Researcher: The target is a PadR family transcriptional regulator from Thalassobaculum: MSIQEILHEEWRIAILTSLKALPGSVGYEGLLQKLVASYHHYYLTRDEMQSELRWLRDAGLVRLHDNVTPSRITYTATLSDKGLAVAEGRLRAAGVRLPGE

The starting nanobody, numbered sequentially along its chain, is: QVQLVESGGGLVQAGGSLRLSCAASGFDISDSWNWWYRQAPGKEREWVAAIEPGGGDTWYADSVKGRFTISRDNAKNTVYLQMNSLKPEDTAVYYCNVILSIRRHSLTSYWGQGTQVTVSA

The predicted pose of the binder on its target:
């Protein structure tokens, strides 16, 4: 497994557990970026965060709401039932690290 | 043991002010995000204000901007919410909240018991 694959797996579990800690498991991408930086010390760019959120959506771990502005699209993510199980370590998903590892 | 205890709620007339306190124990409030939420009867809990770790950038819901101020006193391990120009719509139970990292990839949200704020017309 490459260093880049390891980093993506770390980023994804950090995003899921940050999202789990928010009320309703709902989070704006900018807030998630700051939480992942504050608590996990992973400093994702906006493009990297958006790419990981789309990956998590495609894997069925989150739902995304598109916030469309004249200048760009941003995301608000909601943790799915499957995403919650992964964040709690009750389910293993390929491409996501187990919590606590 | 992590504990959050809110105080400072009460009955106040519209246009008045209150200062809420959230006394924290079992962790250092400067190392975490700290939040205020509120919940009116029959409604969902809604976010009000947040303060970031360290330097303490602050964030507010649109409904309270310019009227409410979140702050932190690290020496007293206490978070405050100064509420000015209160409206009847601000009537709610106010909760403070913290997110702590317990172990690698394990974030836990802790809540206080809440304090009632009632704003009369």
């Amino acid at each position: 497994m490459s260093i880049q694959e390891i980093l993506h797996e770390e980023w994804r579990i950090a995003i899921l557990t940050s999202l789990k800690a928010l009320p309703g498991s709902v989070g704006y991408e900018g807030l998630l970026q700051k939480l992942v930086a504050s608590y996990h010390h992973y400093y994702l760019t906006r493009d990297e965060m958006q790419s990981e959120l789309r990956w998590l959506r495609d894997a069925g771990l989150v739902r995304l709401h598109d916030n469309v502005t004249p200048s760009r699209i941003t995301y608000t993510a909601t943790l799915s039932d499957k995403g919650l199980a992964v964040a709690e370590g009750r389910l293993r998903a390929a491409g996501v690290r187990l919590p606590g590892e | 043991q992590v504990q959050l205890v809110e105080s400072g709620g009460g009955l106040v007339q519209a246009g008045g002010s209150l200062r809420l306190s959230c006394a924290a124990s079992g962790f250092d409030i400067s190392d975490s995000w700290n939040w205020w939420y509120r919940q009116a009867p029959g409604k969902e809990r809604e976010w009000v204000a947040a303060i970031e770790p360290g330097g303490g950038d602050t964030w507010y819901a649109d409904s309270v901007k310019g009227r409410f101020t979140i702050s932190r006193d690290n020496a007293k391990n206490t978070v405050y919410l100064q509420m000015n120009s209160l409206k009847p719509e601000d009537t709610a139970v106010y909760y403070c909240n913290v997110i702590l990292s317990i172990r690698r990839h394990s974030l836990t949200s802790y809540w206080g018991q809440g304090t009632q704020v009632t704003v009369s017309a």

Modeller: All structures and binding effects here are computed predictions, not measurements.

Researcher: The binder's Ser101 grazes the target's Tyr39. Would a Ser101 to Thr variant outcompete the starting design?

Modeller: Plausibly not; they are predicted to be evenly matched, so serine stays. Threonine also just brushes Tyr39, and its extra methyl seems to add little.

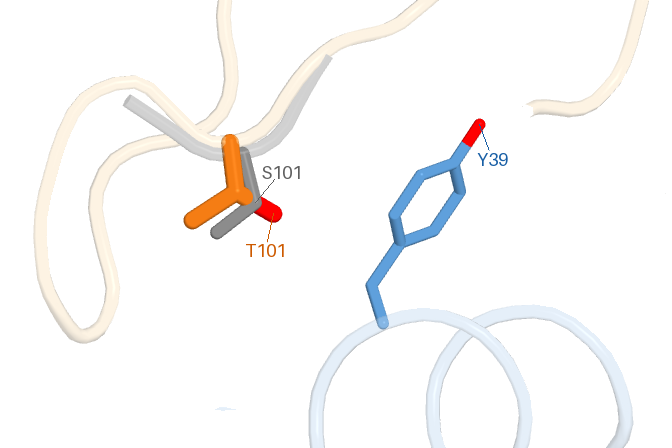
Binder Ser101 to Thr beside target Tyr39, with the old side chain gray, the new one orange and the target blue. In every panel, a dashed line is a polar contact in that particular model; the discussion ignores those that don't recur across predictions.

Researcher: Leu107, in the binder's CDR3 loop, rests against target Ser18, Tyr39 and His40. Which way does binding move with Leu107 to Thr?

Modeller: Downward: predicted binding deteriorates. Threonine meets target Ala21 instead. Binder Trp47 and Trp59 gain contacts, but Ile99 loses packing and Arg104 and His105 lose hydrogen bonds. The smaller, more polar side chain probably cannot fill leucine's place against the target's helices.

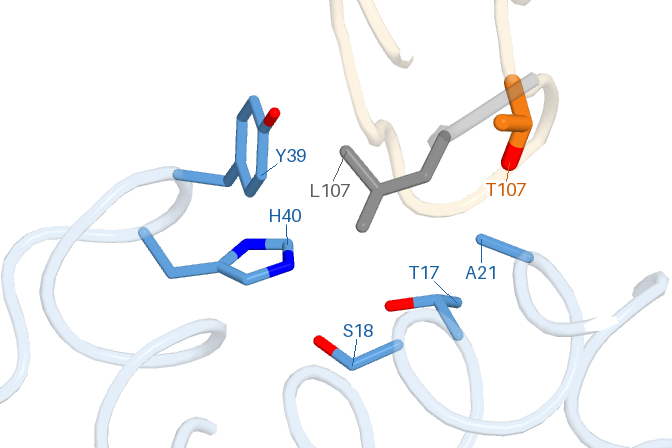
Binder Leu107 to Thr, with target Ser18, Ala21, Tyr39 and His40.

Researcher: The binder's His105 hydrogen-bonds to target Glu10 and lies against Ile13 and Pro99. Does binding survive His105 to Ile intact?

Modeller: No, it is predicted to weaken. Isoleucine contacts target Ile13, Ala14 and His40, and its backbone bonds to Thr17, while binder Ser109 reaches target Ala21. These gains apparently do not make up for the lost Glu10 bond and Pro99 packing.

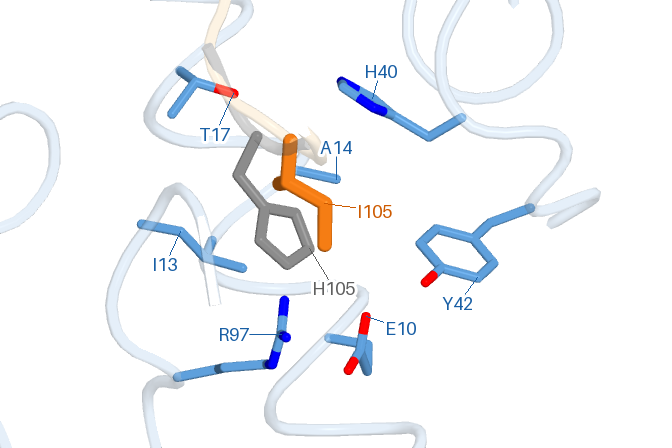
Binder His105 to Ile, with target Glu10, Ile13, Ala14, Thr17 and His40.

Researcher: Trp33, in the binder's CDR1, covers target Leu31, Lys34, Leu35 and Tyr39, and hydrogen-bonds to Ser38 and, through its backbone, Tyr39. Does Trp33 to Met affect binding?

Modeller: It seems to: modelled binding weakens. Methionine keeps only the Tyr39 contacts. A thin, flexible chain probably cannot replace the broad indole ring, and it has no NH to offer Ser38.

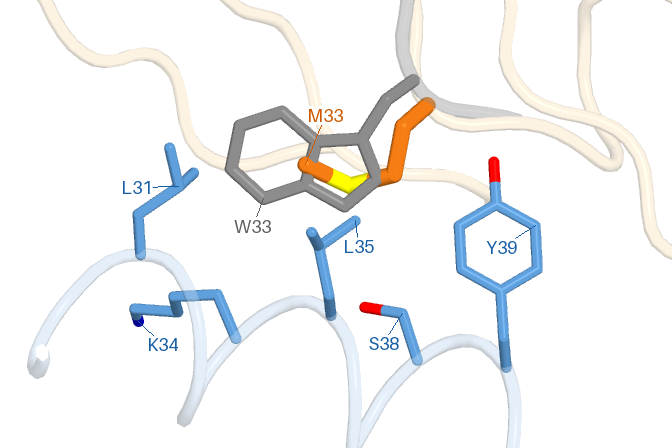
Binder Trp33 to Met, with target Leu31, Lys34, Leu35, Ser38 and Tyr39.

Researcher: Pro53, in the binder's CDR2, skims target Ser38. Will the target be bound less tightly after Pro53 to Ser?

Modeller: No, about equally tightly in the prediction. Serine makes the same faint contact, suggesting that the proline ring matters little here. The starting design remains the best design so far.

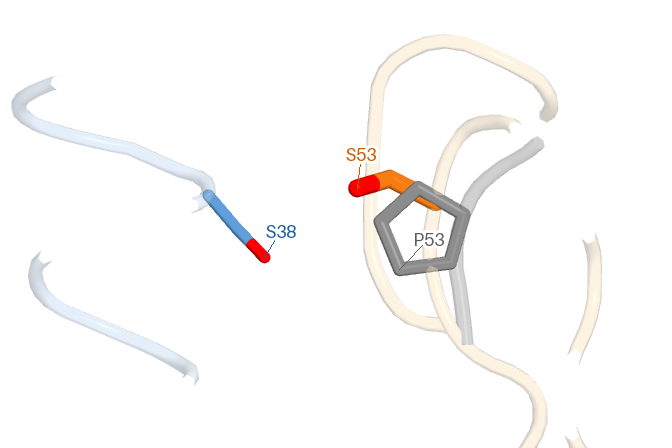
Binder Pro53 to Ser, with target Ser38.

Researcher: The binder's Trp35 sits against target Leu22 and Leu31. Would a Trp35 to Gly variant outcompete the best design so far?

Modeller: No, it would be expected to lose. Glycine makes no lasting contact, although binder Trp33, Ile99 and His105 pick up some. Removing the ring probably uncovers a hydrophobic patch on the target.

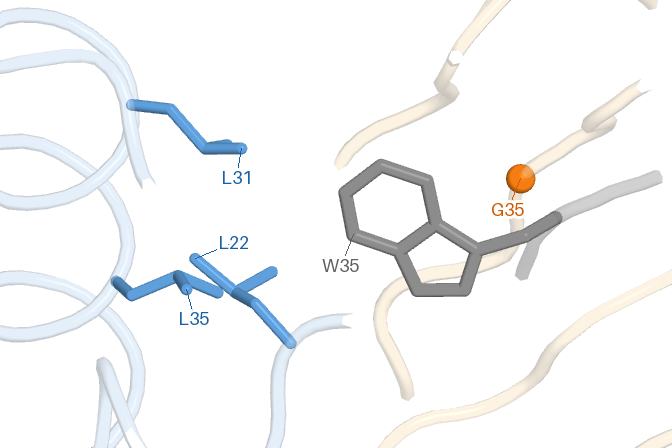
Binder Trp35 to Gly, with target Leu22, Leu31 and Leu35.

Researcher: The binder's Ile99 nestles against target Ala21 and Tyr39, and its backbone hydrogen-bonds to that tyrosine. In which direction does Ile99 to Trp take binding?

Modeller: Sharply downward, by prediction. The complex cannot be placed reliably, so there are no new contacts to interpret. Tryptophan may simply be too bulky for the space.

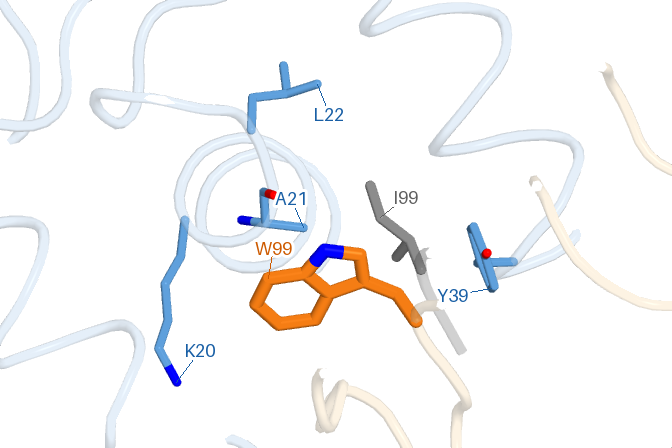
Binder Ile99 to Trp, with target Lys20, Ala21, Leu22 and Tyr39.

Researcher: At that same contact with target Ala21 and Tyr39, does binding survive Ile99 to Thr intact?

Modeller: No, predicted binding weakens greatly, again without a trustworthy pose. Threonine is branched like isoleucine but smaller and polar. Together, the two replacements suggest a need for both hydrophobicity and a close fit.

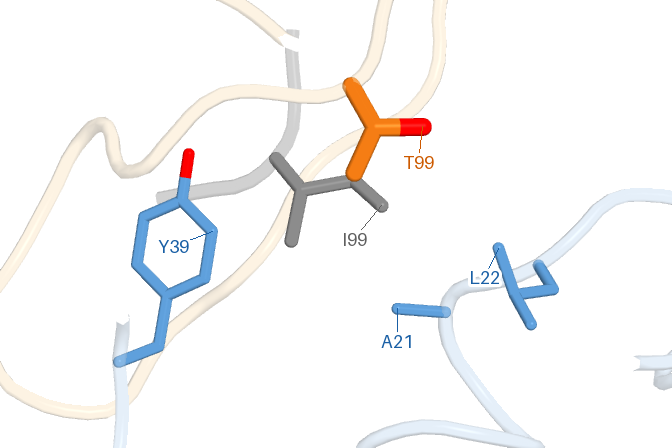
Binder Ile99 to Thr, with target Ala21, Leu22 and Tyr39.

Researcher: The binder's Arg103 only brushes target Gly100. Tell me whether Arg103 to Phe affects binding.

Modeller: It doesn't appear to in the prediction, so arginine stays. Phenylalanine finds no stable partner, and the charge it removes was probably contributing little.

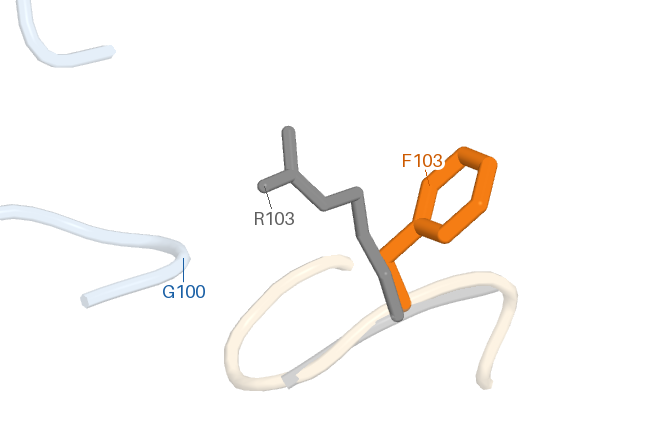
Binder Arg103 to Phe, with target Gly100.

Researcher: Back to binder Leu107, against target Ser18, Tyr39 and His40. Will the target be bound less tightly after Leu107 to Ser?

Modeller: Yes, less tightly, as modelled. Serine just reaches target Ala21, and the binder shifts, gaining contacts through Trp33, Trp47 and Trp59. As with threonine, binder Ile99 leaves target Ala21, and the hydrogen bonds from binder Arg104 and His105 to target Gly100 and Glu10, respectively, disappear. Leucine's nonpolar bulk seems to keep CDR3 seated.

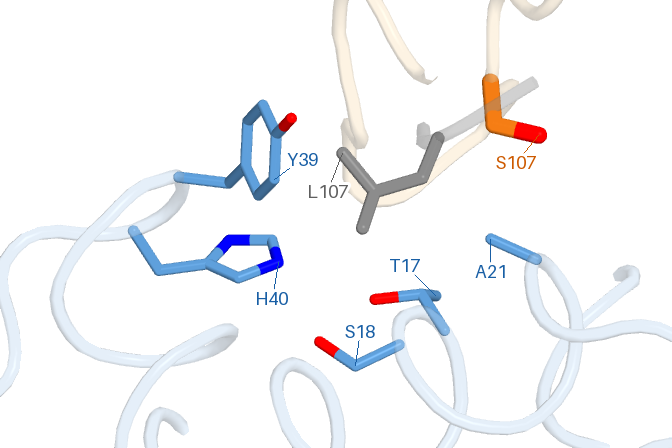
Binder Leu107 to Ser, with target Ser18, Ala21, Tyr39 and His40.

Researcher: Trp59, in the binder's CDR2, lightly touches target Lys34. Would a Trp59 to Gln variant outcompete the best design so far?

Modeller: Yes, it is predicted to, and Gln59 is carried forward. Glutamine also only grazes Lys34, but binder Arg104 now packs against target Gly100, and binder His105 hydrogen-bonds to that glycine's backbone. A smaller, polar residue at this edge may let CDR3 settle better, though the local contacts don't explain the gain.

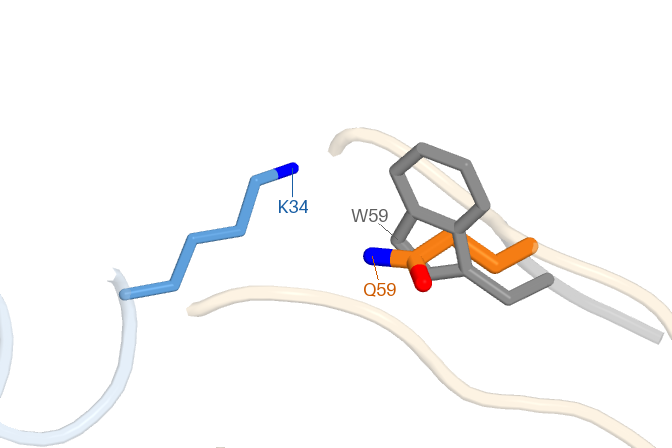
Binder Trp59 to Gln, with target Lys34.

Researcher: The binder's Asp31 has a glancing contact with target Tyr39. Which way does binding move with Asp31 to Met?

Modeller: Neither way, by prediction, so aspartate stays. Methionine holds no steady contact, apparently finding no hydrophobic surface to use.

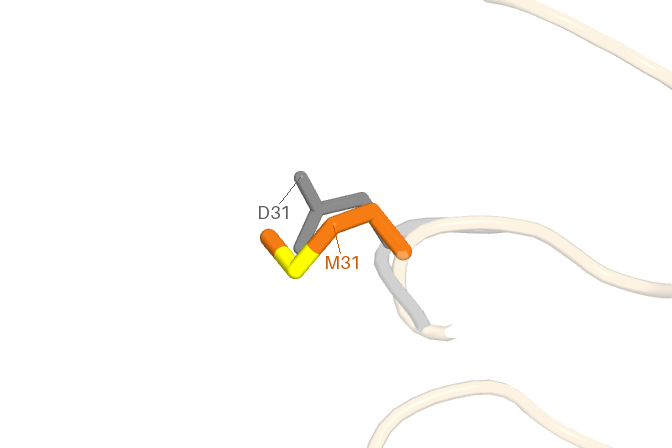
Binder Asp31 to Met, with no target residue close enough to draw.

Researcher: The binder's Ser101 still skims target Tyr39. Does binding survive Ser101 to Lys intact?

Modeller: Yes, and predicted binding improves, so Lys101 joins Gln59 in the best design so far. Lysine lies against Tyr39 and hydrogen-bonds to its backbone, while the backbone of binder His105 gains a bond to target Thr17. Reach is the likely reason: lysine offers a long nonpolar stem and a distant donor, which serine and threonine lack.

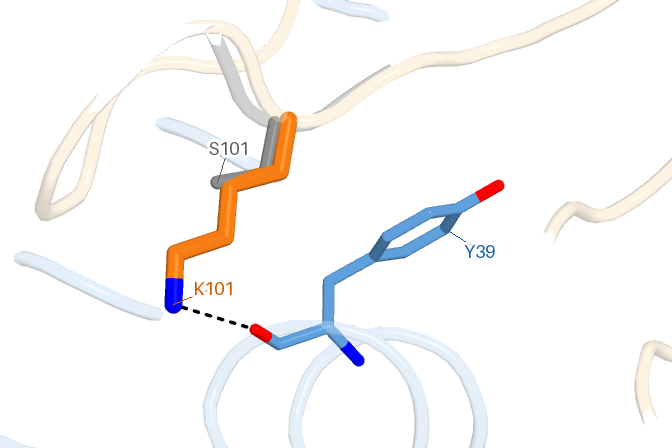
Binder Ser101 to Lys, with target Tyr39.

Researcher: The binder's Ser106 has no persistent contact with the target. Does Ser106 to Ile affect binding?

Modeller: It seems to: computed binding improves, and Ile106 is kept as well. It lightly touches Pro99 and Gly100 in a target loop. It might add some hydrophobic cover or stiffen CDR3, but such faint contacts leave the cause uncertain.

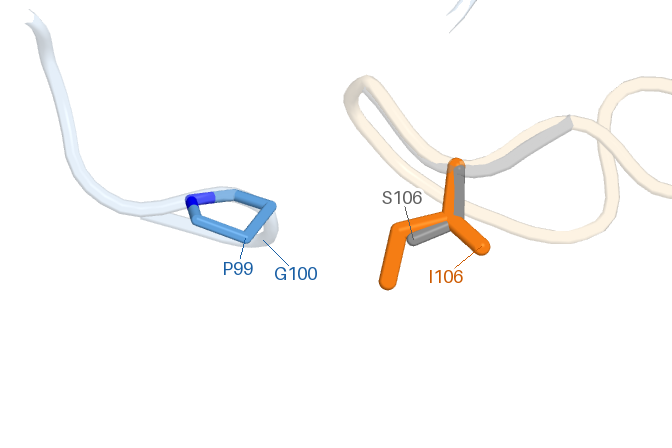
Binder Ser106 to Ile, with target Pro99 and Gly100.

Researcher: The binder's Leu100 just reaches target Tyr39. Will the target be bound less tightly after Leu100 to Ala?

Modeller: No, about equally tightly in the model, and leucine stays. Alanine loses that marginal contact, so this side chain probably contributes far less than its neighbour Ile99.

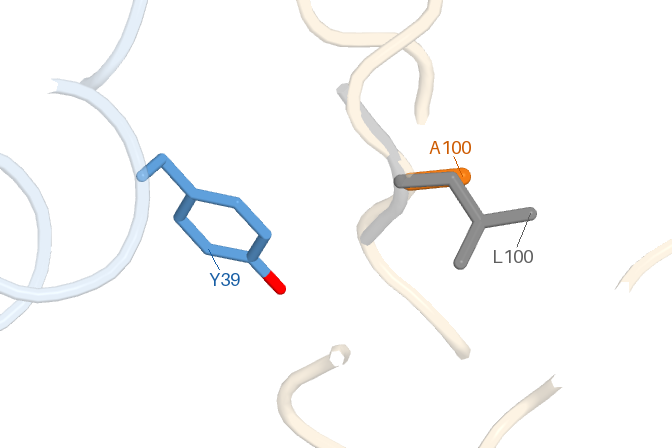
Binder Leu100 to Ala, with target Tyr39.

Researcher: In the best design so far, binder Asp31 has no lasting target contact. Would an Asp31 to Asn variant outcompete it?

Modeller: Plausibly not; the predictions are evenly matched, and the replacement is not kept. Asparagine also stays clear of the target, so the negative charge here seems unimportant.

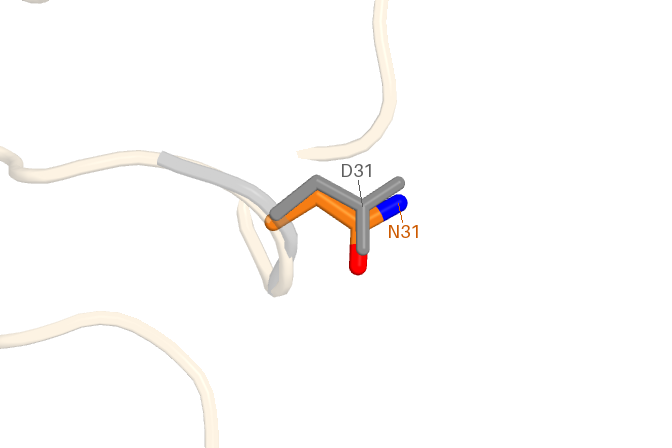
Binder Asp31 to Asn, with no target residue near enough to show.

Researcher: The binder's Ser32 brushes target Tyr39. What is the direction of any change with Ser32 to Asn?

Modeller: No change in binding is predicted, so serine stays. Asparagine touches Tyr39 just as lightly, and its amide apparently finds no new partner.

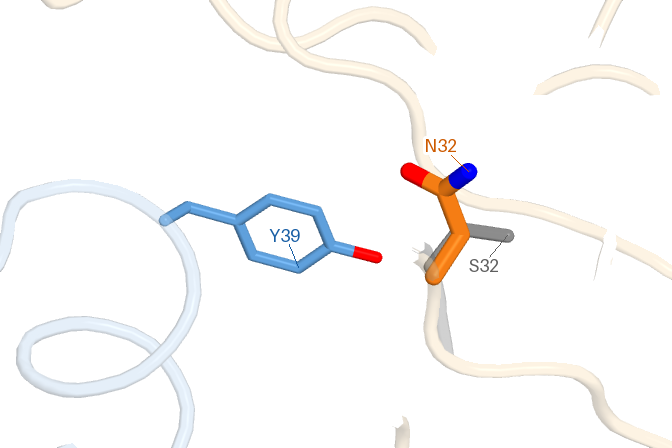
Binder Ser32 to Asn, with target Tyr39.

Researcher: From that same light contact with target Tyr39, does binding survive Ser32 to Ala intact?

Modeller: Yes, intact in the prediction, though with no gain to carry forward. Alanine still grazes Tyr39, suggesting that the hydroxyl is dispensable.

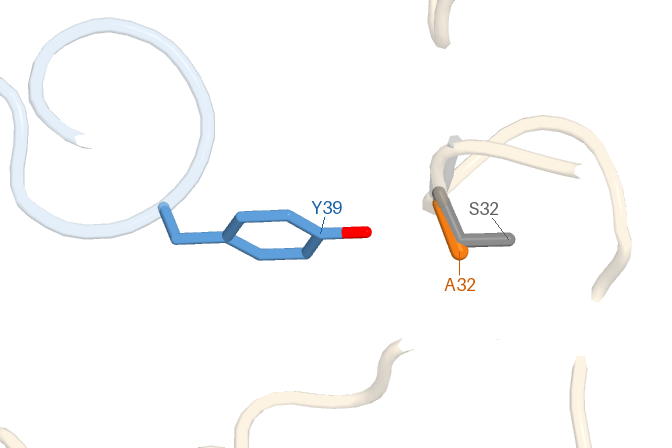
Binder Ser32 to Ala, with target Tyr39.

Researcher: Which design is best overall?

Modeller: The one combining Trp59 to Gln, Ser101 to Lys and Ser106 to Ile. It is predicted to bind far better than the start, with a confidently modelled interface. Its sequence is: QVQLVESGGGLVQAGGSLRLSCAASGFDISDSWNWWYRQAPGKEREWVAAIEPGGGDTQYADSVKGRFTISRDNAKNTVYLQMNSLKPEDTAVYYCNVILKIRRHILTSYWGQGTQVTVSA

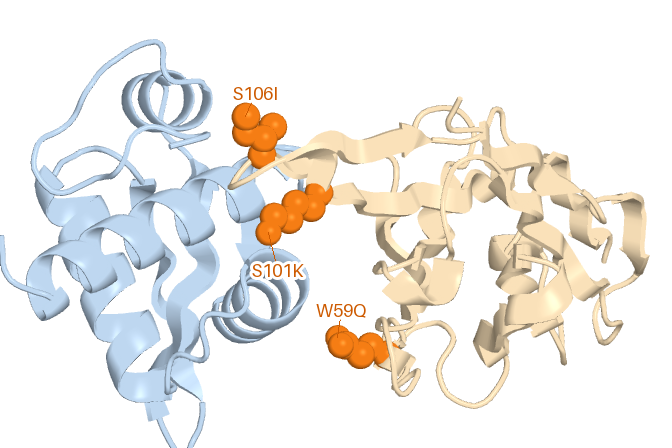
The whole final complex, with the target pale blue, the binder pale orange and the replaced side chains Gln59, Lys101 and Ile106 as orange spheres.

Researcher: What does this target want from a binder?

Modeller: The predictions favor close hydrophobic packing on its helices, especially around target Tyr39. On the binder, that means broad aromatic rings at Trp33 and Trp35, a snug aliphatic fit at Ile99, and nonpolar bulk at Leu107.

Around that core, they favor polar side chains that reach a partner: binder His105 to target Glu10, and binder Lys101 to the backbone of target Tyr39. The model also shows salt bridges from binder Glu52 to target Lys34 and from binder Arg104 to target Glu10, with binder Tyr37 and Trp111 against target Pro23, though no variant tests those positions. At the binder's edges, glutamine is favored over tryptophan at 59 and isoleucine over serine at 106, for less certain reasons.

The replacements tried at binder positions 31, 32, 53, 100 and 103 make little predicted difference. The predictions argue against shrinking Trp33 or Trp35, putting a small polar residue at 107, trading His105 for an aliphatic side chain and, above all, making Ile99 much bulkier or smaller and polar.